The target is Transmembrane protein 256, from Gnathostomata.

Target sequence: MAAVVFRRVAGLSGALAVGLGAYGAHGFRRSDRDEYLKELFETANKYHFLHSLALLGVPHCRKPLLAGSLLTSGMVMFCGALYYQAVTGDPVFTRAAPFGGTMLIVGWAAMAL

Starting minibinder: DPVEVLLIIVKVGQIVLQIILEEAEEDDDPEDKIVAKILREGLKYLDIIEKKLEAKQQKENAEKLLN

In silico complex, binder last:
């Protein structure tokens, strides 16, 4: 059950990451926003895509539900904060980015168990 | 509209986390209870983001109607 869920989540998230990357390169990059905000979008998109790929590996883990949940929730917190700041200019959720990053680290470590 | 694009992504994220949460809640394994708590916090986080984005979208729409 968990293996199928994370394969499907990885596929969906990966497709969204590709689409947002295209939007970033052709739409967002050409906007009037500060260069810093454009870089945040690109960083968010990079982490979004990389961890979508990591989720493809989750079905092979000893503890797929734990590793997958940490990686998915960490990706949501980290990328969500950066995407939000990039789009709105408001850094209110960027304080949560370190917590998201820590969850990603623990999720990667959980894949080693 | 970048706000609308992000709102769609947030809503998809909510669906994804809910599906994983339901998987974690199928049994009473102590590890799965920790997983469920992590997922509930992620859903709470996304709900806050969604509401702020919806408020920005409604403000934009109201400003268009006043012009």
């Amino acid at each position: 059950m968990a293996a199928v869920v994370f394969r499907r989540v990885a596929g969906l998230s990966g497709a969204l990451a590709v689409g947002l990357g295209a939007y970033g390169a052709h739409g967002f990059r050409r906007s009037d926003r500060d260069e810093y905000l454009k870089e945040l979008f690109e960083t968010a998109n990079k982490y979004h895509f990389l961890h979508s790929l990591a989720l493809l590996g989750v079905p092979h883990c000893r503890k797929p539900l734990l590793a997958g949940s940490l990686l998915t929730s960490g990706m949501v917190m980290f990328c969500g904060a950066l995407y939000y700041q990039a789009v709105t200019g408001d850094p209110v959720f960027t304080r949560a980015a370190p917590f998201g990053g820590t969850m990603l680290i623990v999720g990667w470590a959980a894949m080693a168990l | 509209d970048p706000v609308e694009v992000l709102l769609i992504i947030v809503k998809v994220g909510q669906i994804v986390l809910q599906i994983i949460l339901e998987e974690a809640e199928e049994d009473d394994d102590p590890e799965d209870k920790i997983v469920a708590k992590i997922l509930r916090e992620g859903l709470k986080y996304l709900d806050i983001i969604e509401k702020k984005l919806e408020a920005k979208q409604q403000k934009e729409n109201a400003e268009k109607l006043l012009n």

All structures and binding effects described here come from prediction rather than measurement.

Q: Round 1 makes I9N in the starting design, our first parent. The binder's Ile9 rests against target Leu16 and Leu20. Is the variant predicted to be less sticky?

A: Yes, less sticky, so the parent stays. Asn9 keeps only Leu20. A polar amide is probably a poor partner for two greasy leucines.

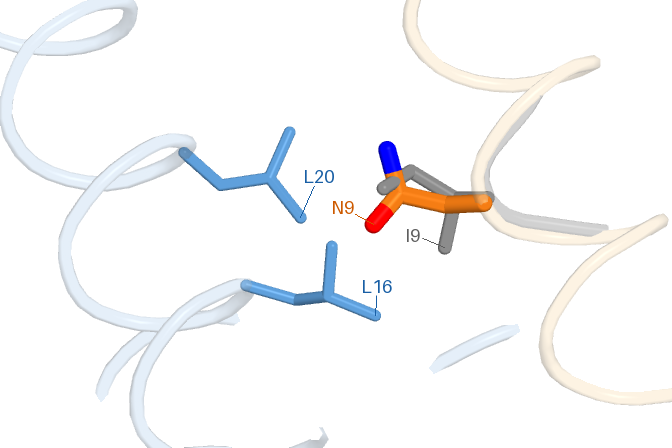
I9N beside target Leu16 and Leu20, with the old side chain gray, the new one orange and target residues blue. Dashes in these pictures mark polar contacts in a single prediction; a bond that most other predictions lack is treated as absent in the text.

Q: Round 2 pairs I20L with I38A. Binder Ile20 touches target Phe6 and Thr72, while Ile38 touches target Leu70. What is the expected outcome?

A: Binding is likely much impaired, and both are discarded. Leu20 keeps its partners and adds target Val5, but Ala38 loses Leu70, and binder Glu23 loses its hydrogen bond to the target's Ala2 backbone. Either the altered branching at 20 or the lost bulk at 38 could be responsible.

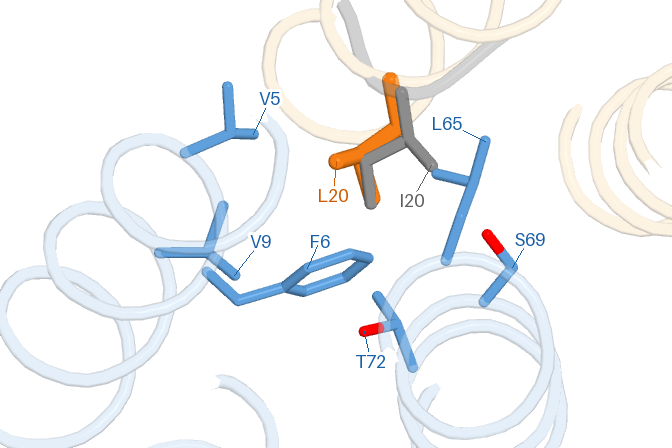
I20L near target Val5, Phe6 and Thr72.

Q: Round 3 tries K52P, where the binder's lysine lies against target Tyr84, Val92 and Phe93. Will the modelled binder engage more strongly?

A: No, about as strongly, and the parent stays. Pro52 only grazes Tyr84. Since even a proline, which tends to disrupt helices, is tolerated, the lysine's contacts seem to contribute little.

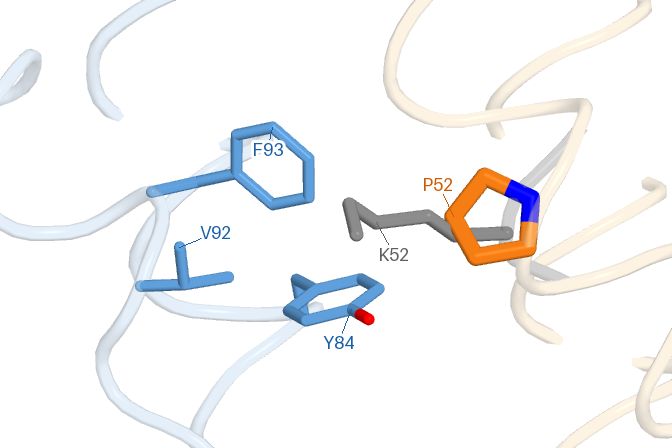
K52P near target Tyr84, Val92 and Phe93.

Q: Round 4 combines I20Y, at the binder's contact with target Phe6 and Thr72, with D32V, whose aspartate brushes target Leu65. Is this a predicted gain of affinity?

A: No, it greatly reduces affinity, and neither is kept. Tyr20 adds target Val5 and Val9, and Val32 settles against Leu65, but binder Tyr45 loses its hydrogen bond to the target's Ala81 backbone. Both replacements of Ile20 accompany large losses, hinting that its shape matters, though neither is tested alone.

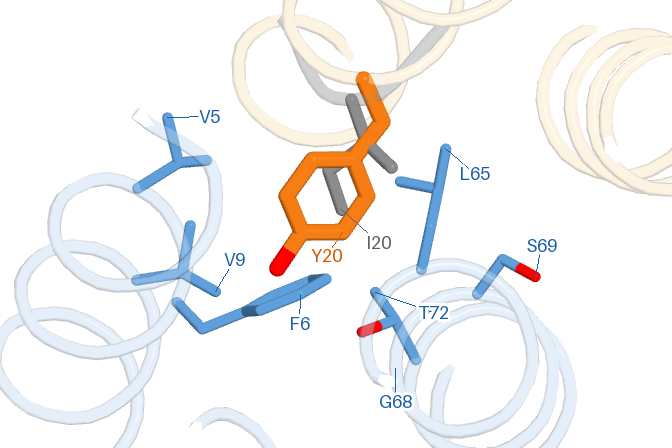
I20Y among target Val5, Phe6, Val9 and Thr72.

Q: Round 5 makes V16M. The binder's Val16 touches only target Val9. Does predicted stickiness fall?

A: No, the binder becomes far stickier, and this variant is the new parent. Met16 keeps Val9 and also reaches target Leu12, Ser13 and Thr72. Its long, flexible side chain probably fills space between target helices that valine leaves empty.

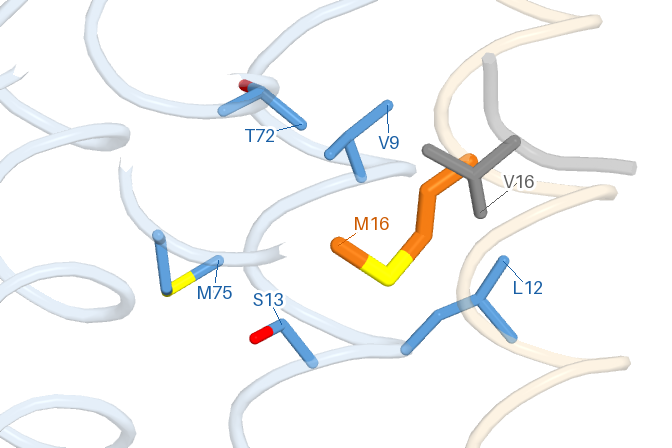
V16M among target Val9, Leu12, Ser13 and Thr72.

Q: Round 6 tests D32V alone, with binder Asp32 still skimming target Leu65. How is binding expected to compare with the parent's?

A: It is likely impaired, so Asp32 stays. Valine also just skims Leu65, and the contacts do not explain the loss. This mutation may therefore share the blame in round 4.

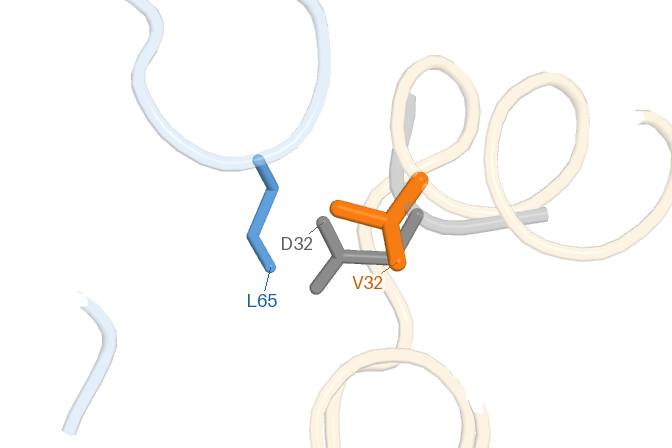
D32V beside target Leu65.

Q: Round 7 brings K52H. In this parent, binder Lys52 touches target Val92 and Phe93. Will histidine give a stronger predicted grip?

A: No, the grip is about the same, and lysine stays. His52 touches only Phe93. As with proline, giving up contact here appears to cost little.

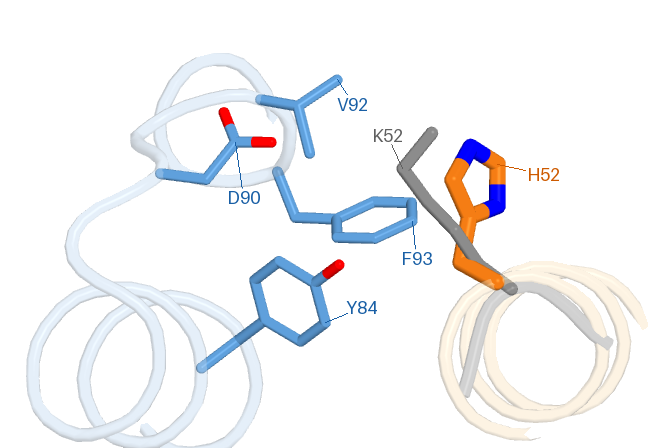
K52H near target Val92 and Phe93.

Q: Round 8 joins I9V and Y45L. Binder Ile9 touches target Leu20 and Tyr83. Binder Tyr45 lies against target Val76, Met77 and Ala96 and hydrogen-bonds to the backbones of Met77 and Ala81. Does computed affinity rise?

A: No, it falls, and both are dropped. Val9 trades Tyr83 for Leu16, while Leu45 loses the hydrogen bonds and scarcely reaches Met77. Removing the ring looks the likelier cause, but the two effects cannot be separated.

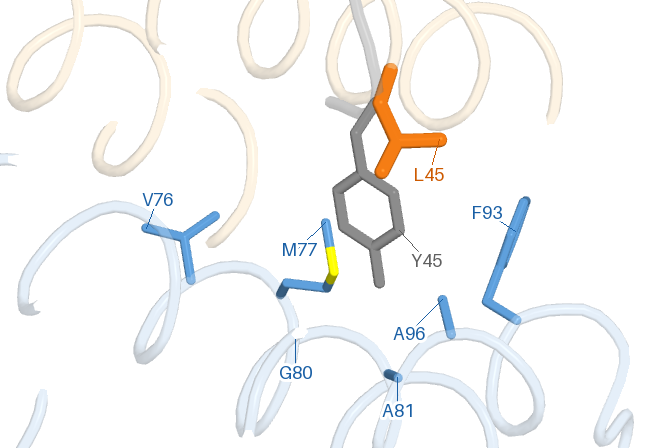
Y45L near target Val76, Met77, Ala81 and Ala96.

Q: Round 9 makes V35A and I49M. Binder Val35 touches target Leu65 and Leu66, and Ile49 touches target Tyr84 and Phe93. Is the result predicted to be less sticky?

A: No, it is stickier, and both mutations enter the parent. Ala35 keeps only Leu65, while Met49 holds both aromatic partners and adds target Gly80. Methionine may exploit the room beside glycine, or alanine may let the helix settle closer, so the credit belongs to the pair.

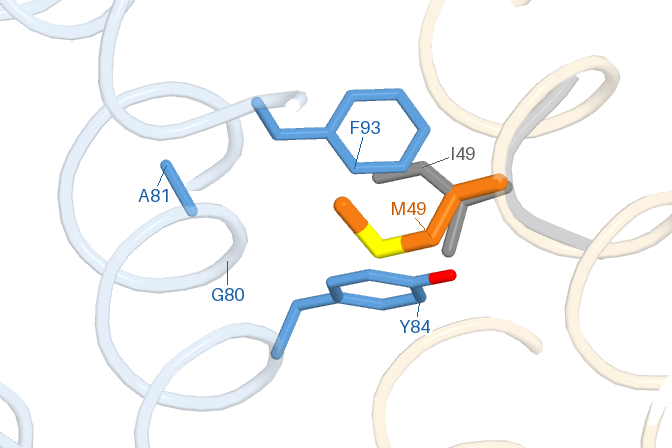
I49M among target Gly80, Tyr84 and Phe93.

Q: Round 10 couples L39A with Y45F. Binder Leu39 rests on target Ser69. Tyr45 now touches target Met77 and Phe93 and hydrogen-bonds to the Met77 backbone. What should we expect for binding?

A: It is likely comparable, so the parent stays. Ala39 only brushes target Ser73. Phe45 lacks the hydrogen bond but adds target Val76, Ala81 and Ala96, and this broader packing may compensate.

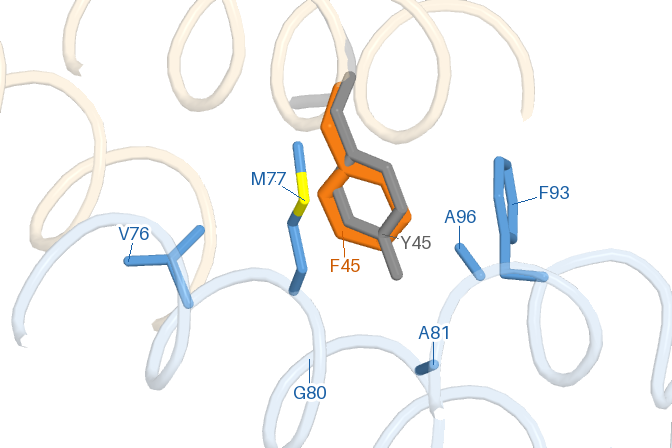
Y45F among target Val76, Met77, Ala81, Phe93 and Ala96.

Q: Round 11 introduces I34M and K56E. Binder Ile34 grazes target Leu66, and Lys56 touches target Thr88. Will the modelled binder hold on more strongly?

A: No, about as strongly, and neither is adopted. Met34 leans on Leu66, while Glu56 has no lasting target contact. Both positions may be peripheral, or a gain may cancel a loss.

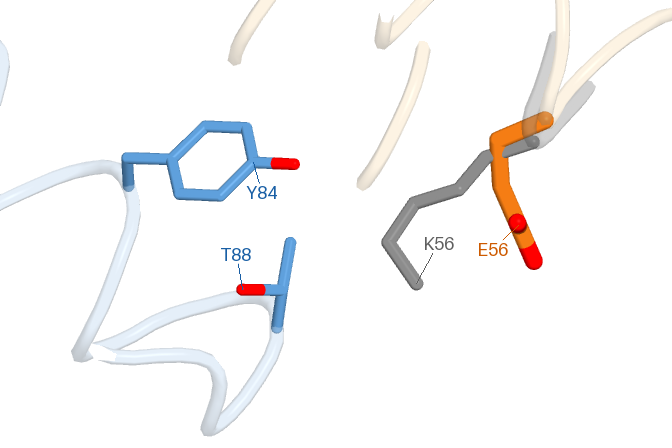
K56E near target Tyr84 and Thr88.

Q: Round 12 makes I48S, where the binder's isoleucine touches target Phe93. Is this a predicted gain-of-affinity mutation?

A: No, affinity is essentially unchanged, and Ile48 stays. Serine hardly reaches Phe93. That ring has other binder neighbours, including Met49, which may make this contact dispensable.

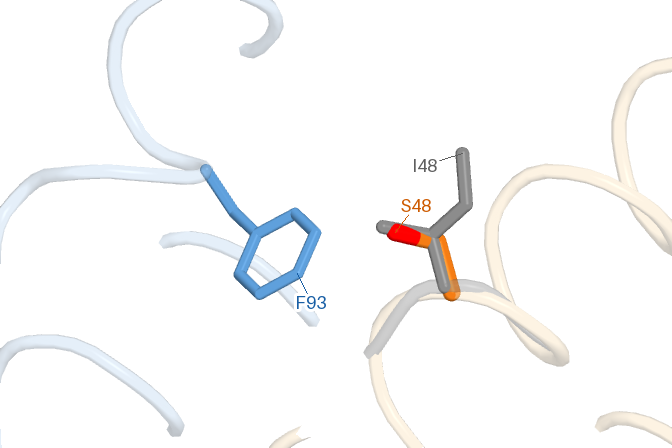
I48S beside target Phe93.

Q: Round 13 pairs L6A with A35L. Binder Leu6 touches target Tyr83, Tyr84 and Val87, and Ala35 touches target Leu65. Does the binder lose predicted stickiness?

A: No, it is about equally sticky, and the parent stays. Ala6 keeps only Val87, while Leu35 adds Leu66. Packing gained at one end may offset packing lost at the other, so Leu6 is not shown to be expendable.

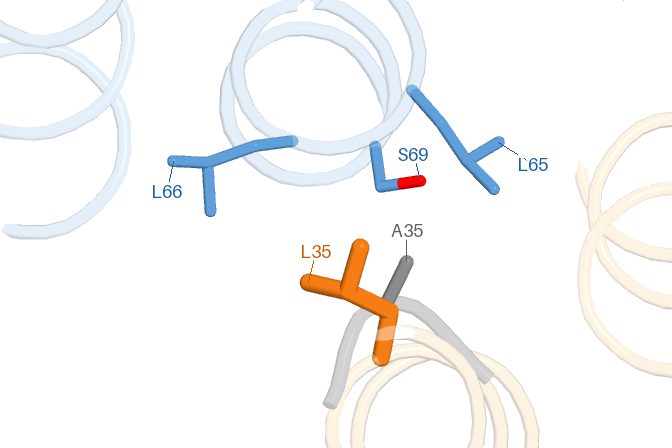
A35L near target Leu65, Leu66 and Ser69.

Q: Round 14 isolates Y45F, at the binder tyrosine that touches target Phe93 and Met77 and hydrogen-bonds to the latter's backbone. What is the expected effect?

A: Binding is likely comparable, and tyrosine stays. Phe45 keeps both neighbours and adds target Val76, Gly80, Ala81 and Ala96. Taken with round 8, this suggests that the ring matters more than the hydroxyl.

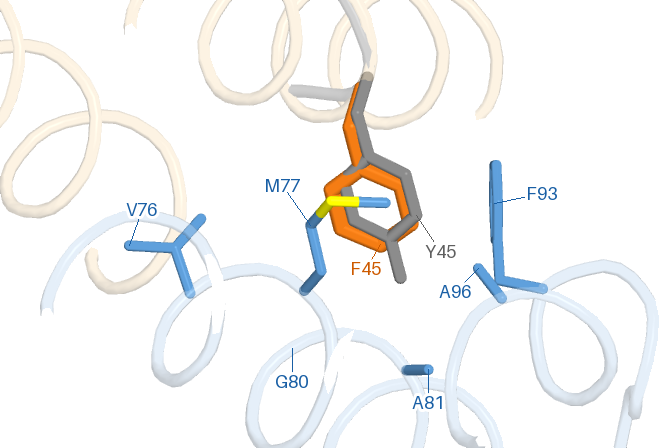
Y45F against target Val76, Met77, Gly80, Ala81, Phe93 and Ala96.

Q: Round 15 tries P2A. Binder Pro2 lightly touches target Tyr23, Arg33 and Val87. Will alanine strengthen predicted binding?

A: No, it is about as strong, and proline stays. Ala2 makes the same faint contacts, so this tip of the helix probably contributes little.

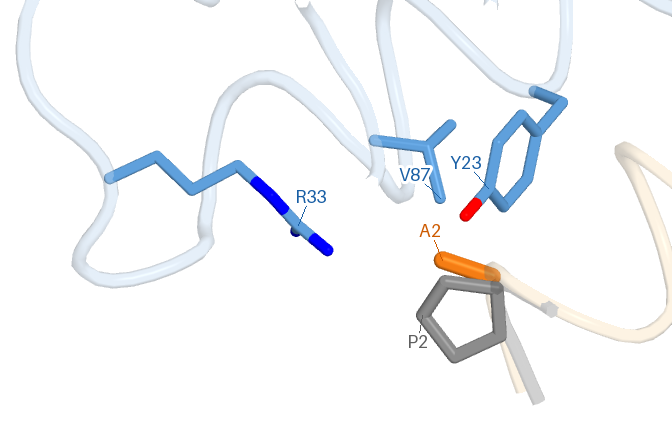
P2A near target Tyr23, Arg33 and Val87.

Q: Round 16 combines A35I and M49Y. Binder Ala35 touches target Leu65, and Met49 touches target Gly80, Tyr84 and Phe93. Does modelled affinity improve?

A: No, it is about the same, and neither is kept. Ile35 adds Leu66, while Tyr49 retains methionine's partners and hydrogen-bonds to the Gly80 backbone. Binder Glu31 loses its packing against target Lys63, however, and Ile38 loses Ser69. The extra bulk may merely redistribute contact.

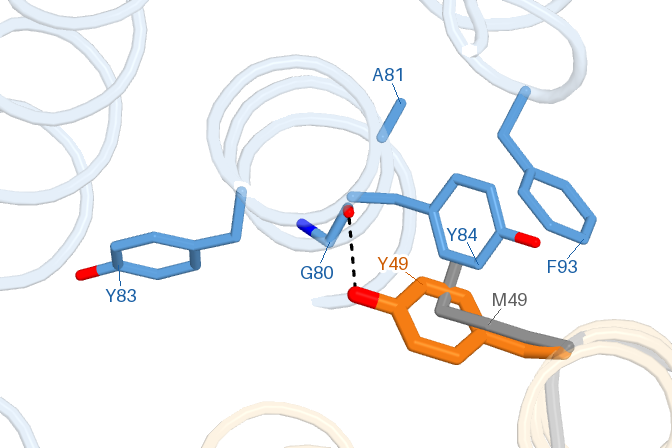
M49Y among target Gly80, Tyr84 and Phe93.

Q: Round 17 makes D32Y and M49I. Binder Asp32 grazes target Leu65, and Met49 sits against target Gly80, Tyr84 and Phe93. Is this variant predicted to be less sticky?

A: No, about equally sticky, so the parent stays. Ile49 gives up Gly80, Tyr32 rests on Leu65, and binder Glu31 gains hydrogen bonds to the target backbone at Leu65 and Leu66. These gains may mask a loss at 49, or methionine may be unnecessary there.

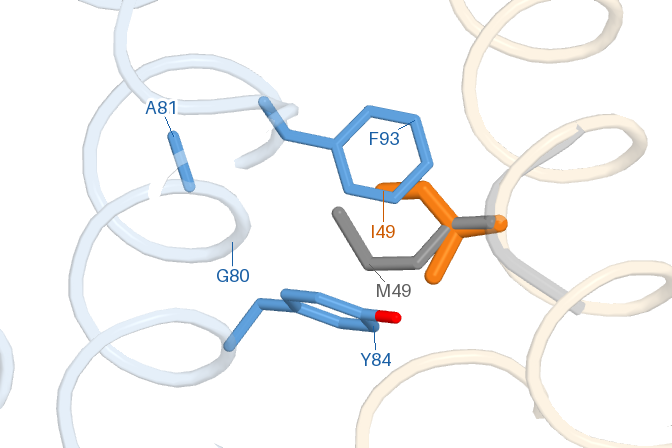
M49I near target Gly80, Tyr84 and Phe93.

The best design overall comes from round 9 and carries V16M, V35A and I49M. It is predicted to bind far better than the start, with a confidently modelled interface.

Final sequence: DPVEVLLIIVKVGQIMLQIILEEAEEDDDPEDKIAAKILREGLKYLDIMEKKLEAKQQKENAEKLLN

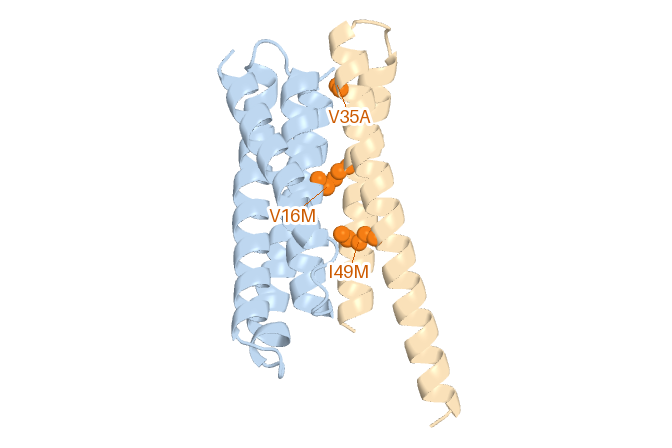
The final complex, with the target pale blue, the binder pale orange and side chains that differ from the start as orange spheres.

The predictions favor a largely hydrophobic face across both binder helices. On the first, the clearest gain is a long, flexible methionine at 16, reaching target Val9, Leu12 and Ser13. Position 9 suits a nonpolar side chain against target Leu20, and isoleucine is the safest choice at 20, against target Phe6 and Thr72.

On the second helix, the predictions favor an aromatic ring at 45, tyrosine or phenylalanine, against target Met77 and Phe93. Ala35 and Met49 help as a pair, although other hydrophobic residues hold up at both sites in combination with further mutations. Binder Glu31 keeps a salt bridge to target Lys63, but its worth is untested. Positions 2, 48 and 52 tolerate the changes tried.

The predictions disfavor asparagine at 9 and valine at 32. Replacing Ile20, trimming Ile38 and removing the ring at 45 also call for caution, though each is seen only alongside another mutation.